# Reading a minibinder interface on a DnaD domain protein

The target is a DnaD domain protein from Eubacteriales, possibly a single domain of a longer chain.

Target sequence: MYSKVIEFYLKKINSTASFSEVKLIDSYIDEMEEDLIIEAMNITIKNNKANTRYATRYIKAILDNWLNENITTLKQYRSKGGEQNARDEPTKRSFKKGYGTKI

Starting minibinder, 77 residues: NDDEEDLEEELEVLKRLINIVEELAKRNKSLSEAIRRAFRSLKRLFDYVIEEGPDEDQIELIYLKMQTLIRKILSND

Computed backbone of the complex, before any changes:
Amino acid sequence: MYSKVIEFYLKKINSTASFSEVKLIDSYIDEMEEDLIIEAMNITIKNNKANTRYATRYIKAILDNWLNENITTLKQYRSKGGEQNARDEPTKRSFKKGYGTKI
Amino acid sequence: NDDEEDLEEELEVLKRLINIVEELAKRNKSLSEAIRRAFRSLKRLFDYVIEEGPDEDQIELIYLKMQTLIRKILSND
Repeated sequence: MYSKVIEFYLKKINSTASFSEVKLIDSYIDEMEEDLIIEAMNITIKNNKANTRYATRYIKAILDNWLNENITTLKQYRSKGGEQNARDEPTKRSFKKGYGTKI
Repeated sequence: NDDEEDLEEELEVLKRLINIVEELAKRNKSLSEAIRRAFRSLKRLFDYVIEEGPDEDQIELIYLKMQTLIRKILSND
């Protein structure tokens, strides 16, 4: 019955959360490992979103993406590279080059 | 039936919050007696409201009291 996720959320992420926000976070406890939910909260802190009006939506976006990829445990997350796998621009996008300017 | 599931979910969330306060109270040696009394009173209120079949206003009131208590405990720590 005790949840370290909800305690962490209230302590580190959103101490004035509405009941709707707490219910939203709580709904993930049955879907994913609690340590993975806390990892999403650590990412939220690292990206300076904690204690902002966007905190809960930011966490929701992370968790929904992981569920969509069938990542539900911290071990699964880490085996796919985790936070260090930024794989954010795996392809080059030298495409800020914009609109061709062939002269 | 959807209303009954929503109520059950909300009560589970409130039970988790009670357990959080219990855990925080165990960790915090300097927690004031006033805060401890407020928590005991809130637990009694929660138990009473569950027995009677709570409405949404009672659930929201209990949540707001719990949030206030958690904030006081965390700031006192």

The site spans the target's N-terminal residues, the helix bearing Glu7 and Lys11, a loop from Ser15 to Ser18, and a helix running from Phe19 to Asp30. The binder faces it with helices 1 and 3.

Every structure and outcome here is a model's prediction, not a laboratory measurement. Each round mutates the best design so far, the incumbent, and is judged against it. Mutations always refer to the binder.

## The contact helices and the tail

Round 1 combines Leu17Phe, Ile20Leu, Arg27Val and Tyr63Phe, and predicted affinity decreases sharply. The model cannot place this variant reliably. Valine cannot keep Arg27's salt bridge to target Glu7, and phenylalanine lacks the hydroxyl for Tyr63's hydrogen bond to the target Ala17 backbone, but no single mutation can be blamed.

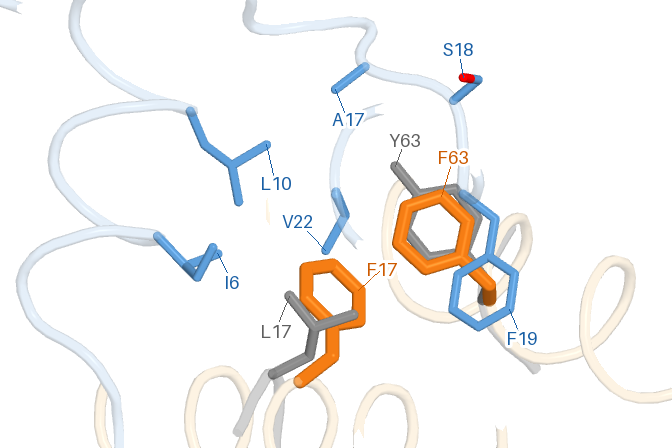
Tyr63Phe and Leu17Phe near target Leu10, Ala17 and Phe19, with old side chains gray, new ones orange and target residues blue. In every panel, a dashed line is a polar contact in that particular model; the discussion ignores those that don't recur across predictions.

Round 2 tries Asp77Glu, which is predicted to strengthen binding. The binder's terminal aspartate has no stable partner, whereas glutamate forms a salt bridge with target Lys11, probably because it reaches one methylene farther. This becomes the incumbent.

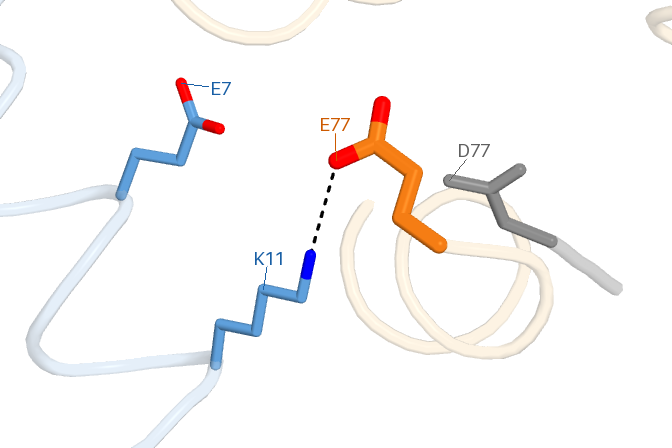
Asp77Glu beside target Glu7 and Lys11.

In round 3, Glu10Leu, Glu60Leu and Glu77Pro together are predicted to be very damaging. No trustworthy complex emerges. Removing the acids at binder positions 10 and 77 rules out their salt bridges to target Lys23 and Lys11, a plausible cause.

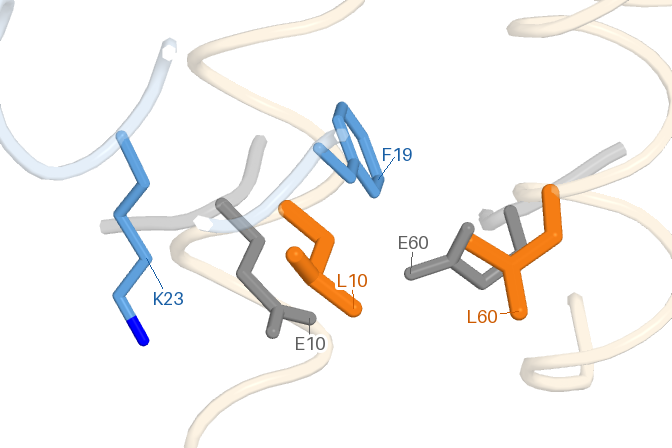
Glu10Leu and Glu60Leu near target Phe19 and Lys23.

Round 4 brings Glu10Asp, Val13Ile, Gln67Ser and Glu77Trp, a set predicted to weaken binding greatly. Binder Asp10 still pairs with target Lys23, and Ile13 keeps valine's neighbors. However, Ser67 gives up glutamine's contact with target Thr16 and its hydrogen bond to the Ala17 backbone, probably being too short. Trp77 loses the Lys11 bridge, and binder Arg16 no longer rests against target Asp26 and Ile29.

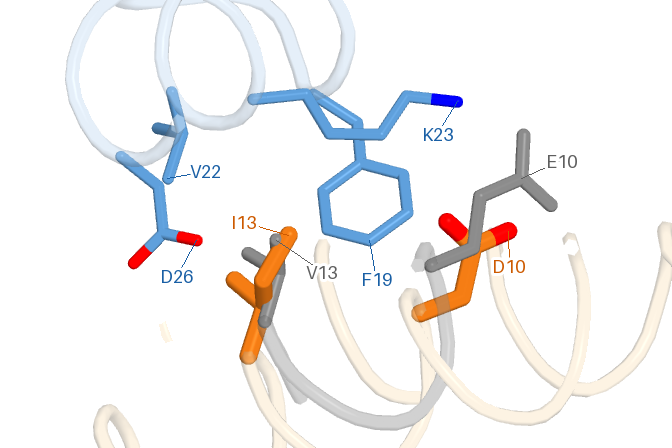
Val13Ile and Glu10Asp facing target Phe19, Val22, Lys23 and Asp26.

## Around the target's first helix

Glu23Leu, alone in round 5, is predicted to be strongly harmful. Leucine lies against target Tyr2 just as glutamate does, so the local contact does not explain the result. Elsewhere, binder Arg16 loses target Ser3 and the Glu77 bridge to Lys11 disappears, suggesting a wider shift in the pose.

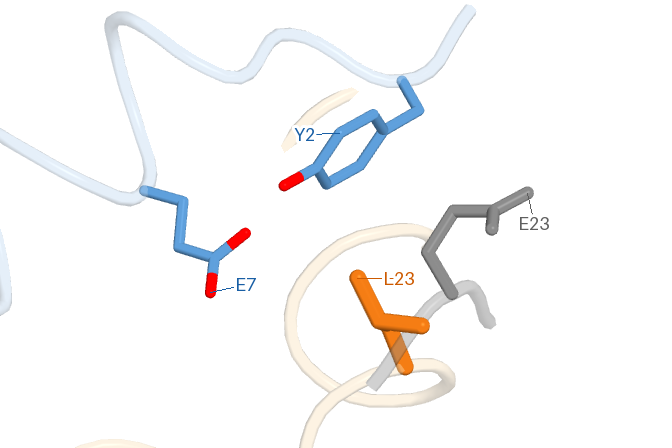
Glu23Leu next to target Tyr2 and Glu7.

With Ile59Thr, Leu74Phe and Ser75Ala in round 6, predicted affinity increases. Binder Leu74 meets only target Lys11, while Phe74 spreads across Glu7, Leu10 and Lys11. A broad ring suits a leucine flanked by the aliphatic stems of charged residues, and may outweigh Thr59's fainter contact with target Phe19 and Ile70's lost contact with target Leu10. Ala75 has no lasting partner. Credit cannot be divided, and all three mutations carry forward.

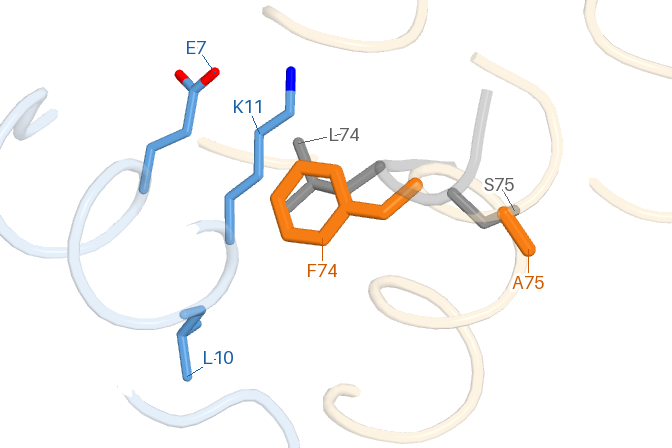
Leu74Phe and Ser75Ala near target Glu7, Leu10 and Lys11.

## Helix 1 and the surface around target Phe19

Round 7 introduces Glu10Phe, Arg16Asn, Arg27Val and Thr59Phe, and predicted affinity decreases steeply. The binding mode becomes uncertain. In the incumbent, Glu10, Arg16 and Arg27 form salt bridges with target Lys23, Asp26 and Glu7, respectively. None of their replacements is charged, so lost charge pairing is a reasonable suspect.

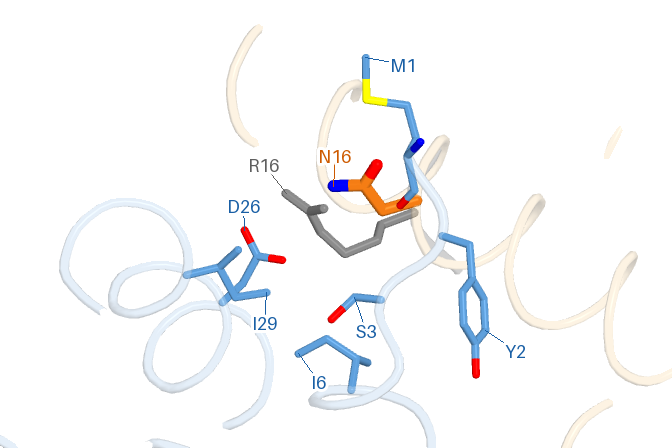
Arg16Asn, overlaid on the incumbent's pose, near target Met1, Ser3, Asp26 and Ile29.

Round 8 tests only Leu14Arg, which is predicted to weaken binding severely. Leucine sits against the ring of target Phe19, and with arginine the model finds no convincing arrangement. A long, charged side chain is probably costly in this nonpolar spot, though it might also disturb the binder's fold.

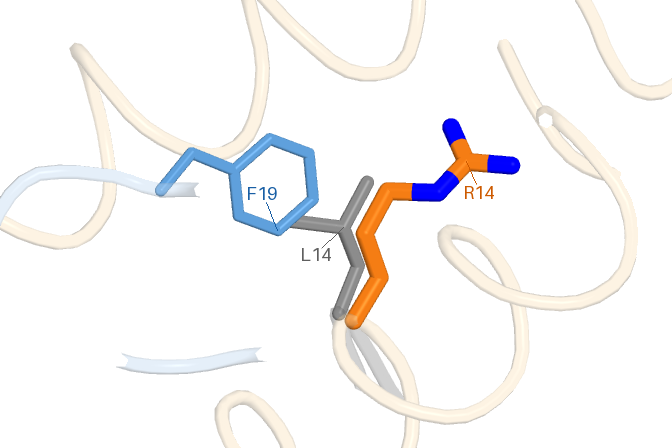
Leu14Arg, superimposed on the incumbent's pose, beside target Phe19.

The round 9 mutations, Glu10Asp, Ile20Val and Ile70Val, are predicted to be harmful. Binder Asp10 and Val20 keep their predecessors' partners, and Val70 settles against target Leu10. Binder Leu17 and Leu24 gain target Val22 and Glu7, respectively, while Arg71 loses Ser15. These contacts offer no clear reason for the decline.

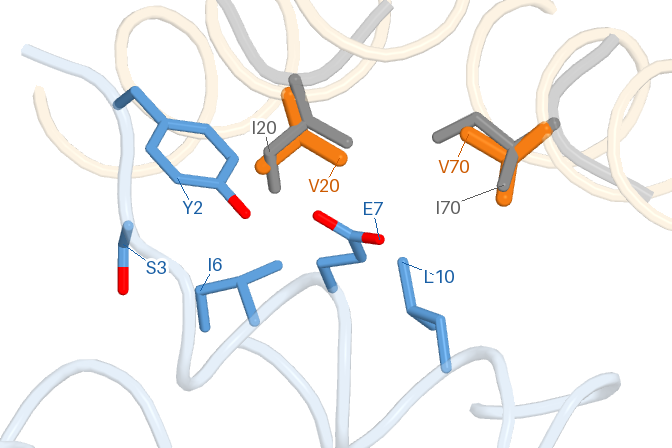
Ile20Val and Ile70Val near target Tyr2, Ile6, Glu7 and Leu10.

Round 10 combines Glu10Asn, Glu12Lys, Ile20Val and Val49Ala, and is predicted to be advantageous. Binder Glu12 has no steady partner in the incumbent, but Lys12 bridges to target Asp26 and Asp30. Turning an acid into a base beside these aspartates is the likeliest source of the gain, although it is not tested alone.

Binder Asn10 stays against target Phe19 and hydrogen bonds to Lys23, so that position need not be charged. Val20 keeps target Tyr2, Ile6 and Glu7, and Ala49 makes no contact. The Leu17 and Leu24 contacts of round 9 return, and Thr59 closes on Phe19. All four mutations enter the incumbent.

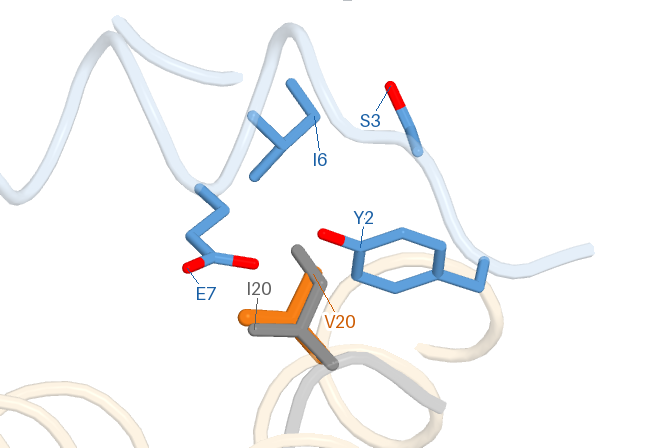
Ile20Val facing target Tyr2, Ser3, Ile6 and Glu7.

For Leu17Glu, Thr59Ile and Arg71Lys in round 11, predicted affinity decreases dramatically. No dependable pose is found. Binder Leu17 lies against target Phe19 and Val22, where a carboxylate would shed water without gaining a partner. That makes it the main suspect, since Ile59 restores the starting residue and Lys71 conserves charge.

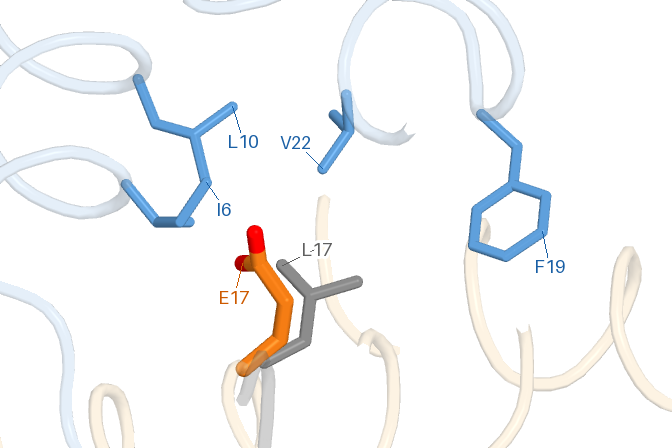
Leu17Glu, placed on the incumbent's pose, among target Ile6, Leu10, Phe19 and Val22.

## The polar rim and its neighbors

Asp6Glu, in round 12, is predicted to be harmless but no improvement. Unlike the unpaired aspartate, binder Glu6 forms a salt bridge with target Lys23. That lysine already has binder Asn10 as a partner, so another may add little. The incumbent stays.

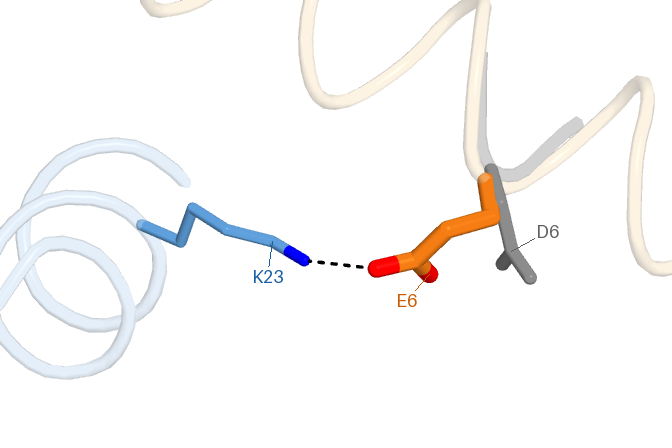
Asp6Glu beside target Lys23.

Round 13 makes Asn19Gly, and predicted affinity is essentially unchanged. Asparagine leans on target Met1 and Tyr2, which glycine only grazes, so this side chain appears to contribute little. The mutation is not kept.

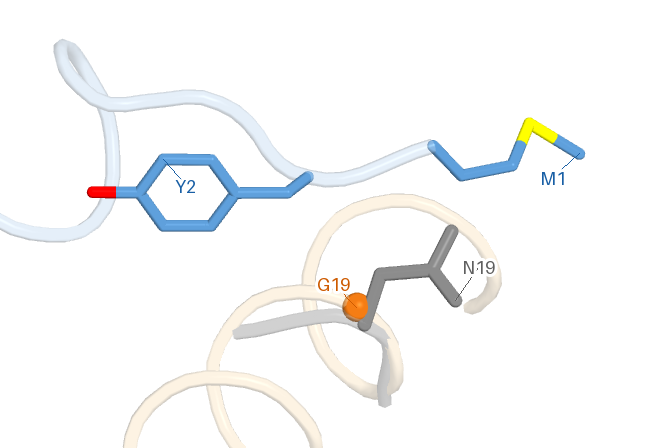
Asn19Gly near target Met1 and Tyr2.

Lys12Leu, Val13Pro and Arg71Lys make up round 14 and are predicted to weaken binding. Binder Leu12 merely brushes target Asp26 and Asp30, forfeiting the salt bridges, and Glu9 loses contact with target Lys23. Pro13 and Lys71 keep the earlier partners. The result fits a useful role for Lys12, but proline could also strain helix 1.

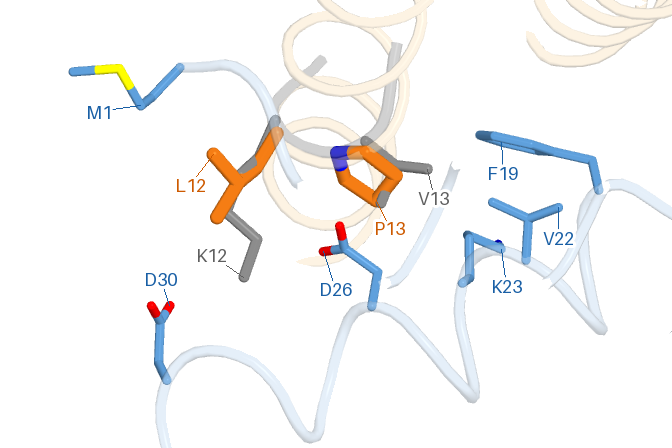
Val13Pro and Lys12Leu facing target Phe19, Lys23, Asp26 and Asp30.

In round 15, Val13Thr is predicted to be tolerated, with no net gain. Similar in shape to valine, threonine keeps target Phe19, Lys23 and Asp26, adds Val22, and hydrogen bonds to Asp26. Binder Glu9 and Asn19 gain polar bonds, while Arg71 loses target Ser15. The new bonds may only repay the cost of taking polar groups out of water. Val13 remains.

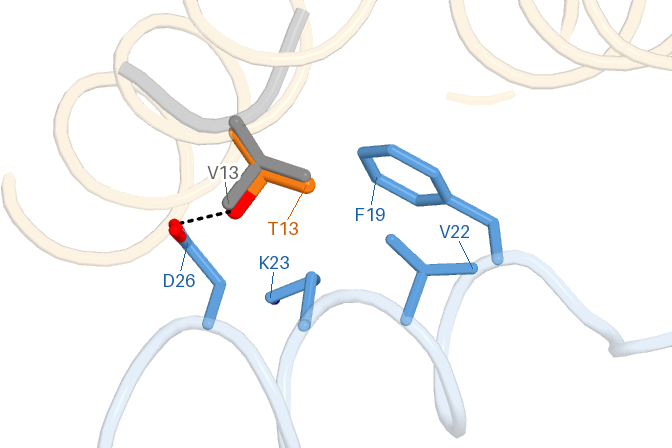
Val13Thr among target Phe19, Val22, Lys23 and Asp26.

Round 16 joins Leu17Val, Leu24Ile, Tyr63Phe and Arg71Lys, and predicted affinity holds about level. Binder Phe63 loses the hydrogen bond to target Ala17 but still covers Ala17 through Val22 as tyrosine does, suggesting that the ring matters more than the hydroxyl. Val17 makes only light contact with target Ile6 and Val22, and Ile24 and Lys71 keep the earlier partners. Gains elsewhere, including a hydrogen bond from binder Gln67 to the target Ser15 backbone, may compensate. The incumbent stands.

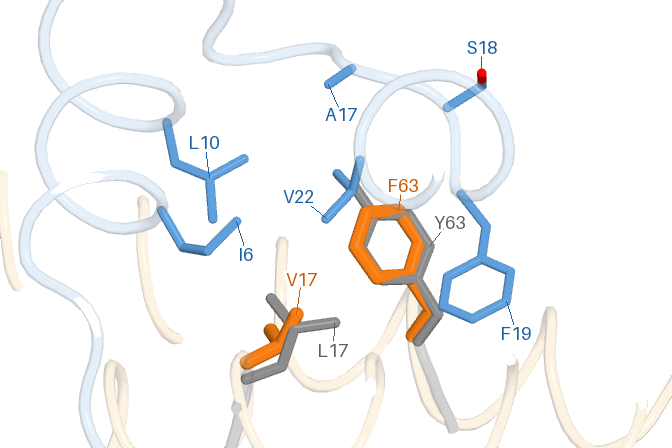
Tyr63Phe and Leu17Val near target Ile6, Ala17, Phe19 and Val22.

## The interface as a whole

The best design comes from round 10 and carries Glu10Asn, Glu12Lys, Ile20Val, Val49Ala, Ile59Thr, Leu74Phe, Ser75Ala and Asp77Glu. Its modelled interface is confident, and its predicted affinity is far higher than the starting design's.

Final sequence: NDDEEDLEENLKVLKRLINVVEELAKRNKSLSEAIRRAFRSLKRLFDYAIEEGPDEDQTELIYLKMQTLIRKIFANE

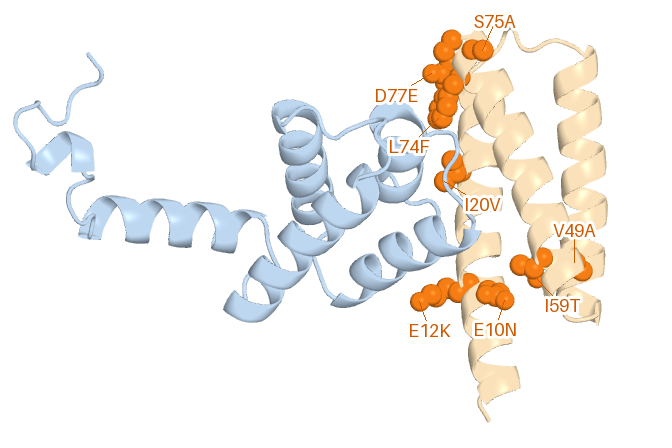
The final complex, with the target pale blue, the binder pale orange and side chains that differ from the start as orange spheres.

The predictions favor a largely nonpolar cover for target Phe19 and Val22: valine or threonine at binder position 13, leucine at 14, leucine or valine at 17, and an aromatic ring at 63. Nearby, they favor an aliphatic residue at 20 against target Ile6 and phenylalanine at 74 over target Leu10.

Around these, they favor complementary polar groups: binder Lys12 and Arg16 for the target's Asp26 and Asp30 patch, Arg27 for Glu7, Glu77 for Lys11, Asn10 for Lys23, and Gln67 for the loop backbone. Many of these preferences rest on combined mutations, and single mutations most directly support Leu14, Glu23 and Glu77.

The predictions argue against charge at binder position 14 and probably 17, leucine at 23, and replacing salt-bridging residues with hydrophobic ones. An extra polar bond at the rim does not by itself raise predicted affinity.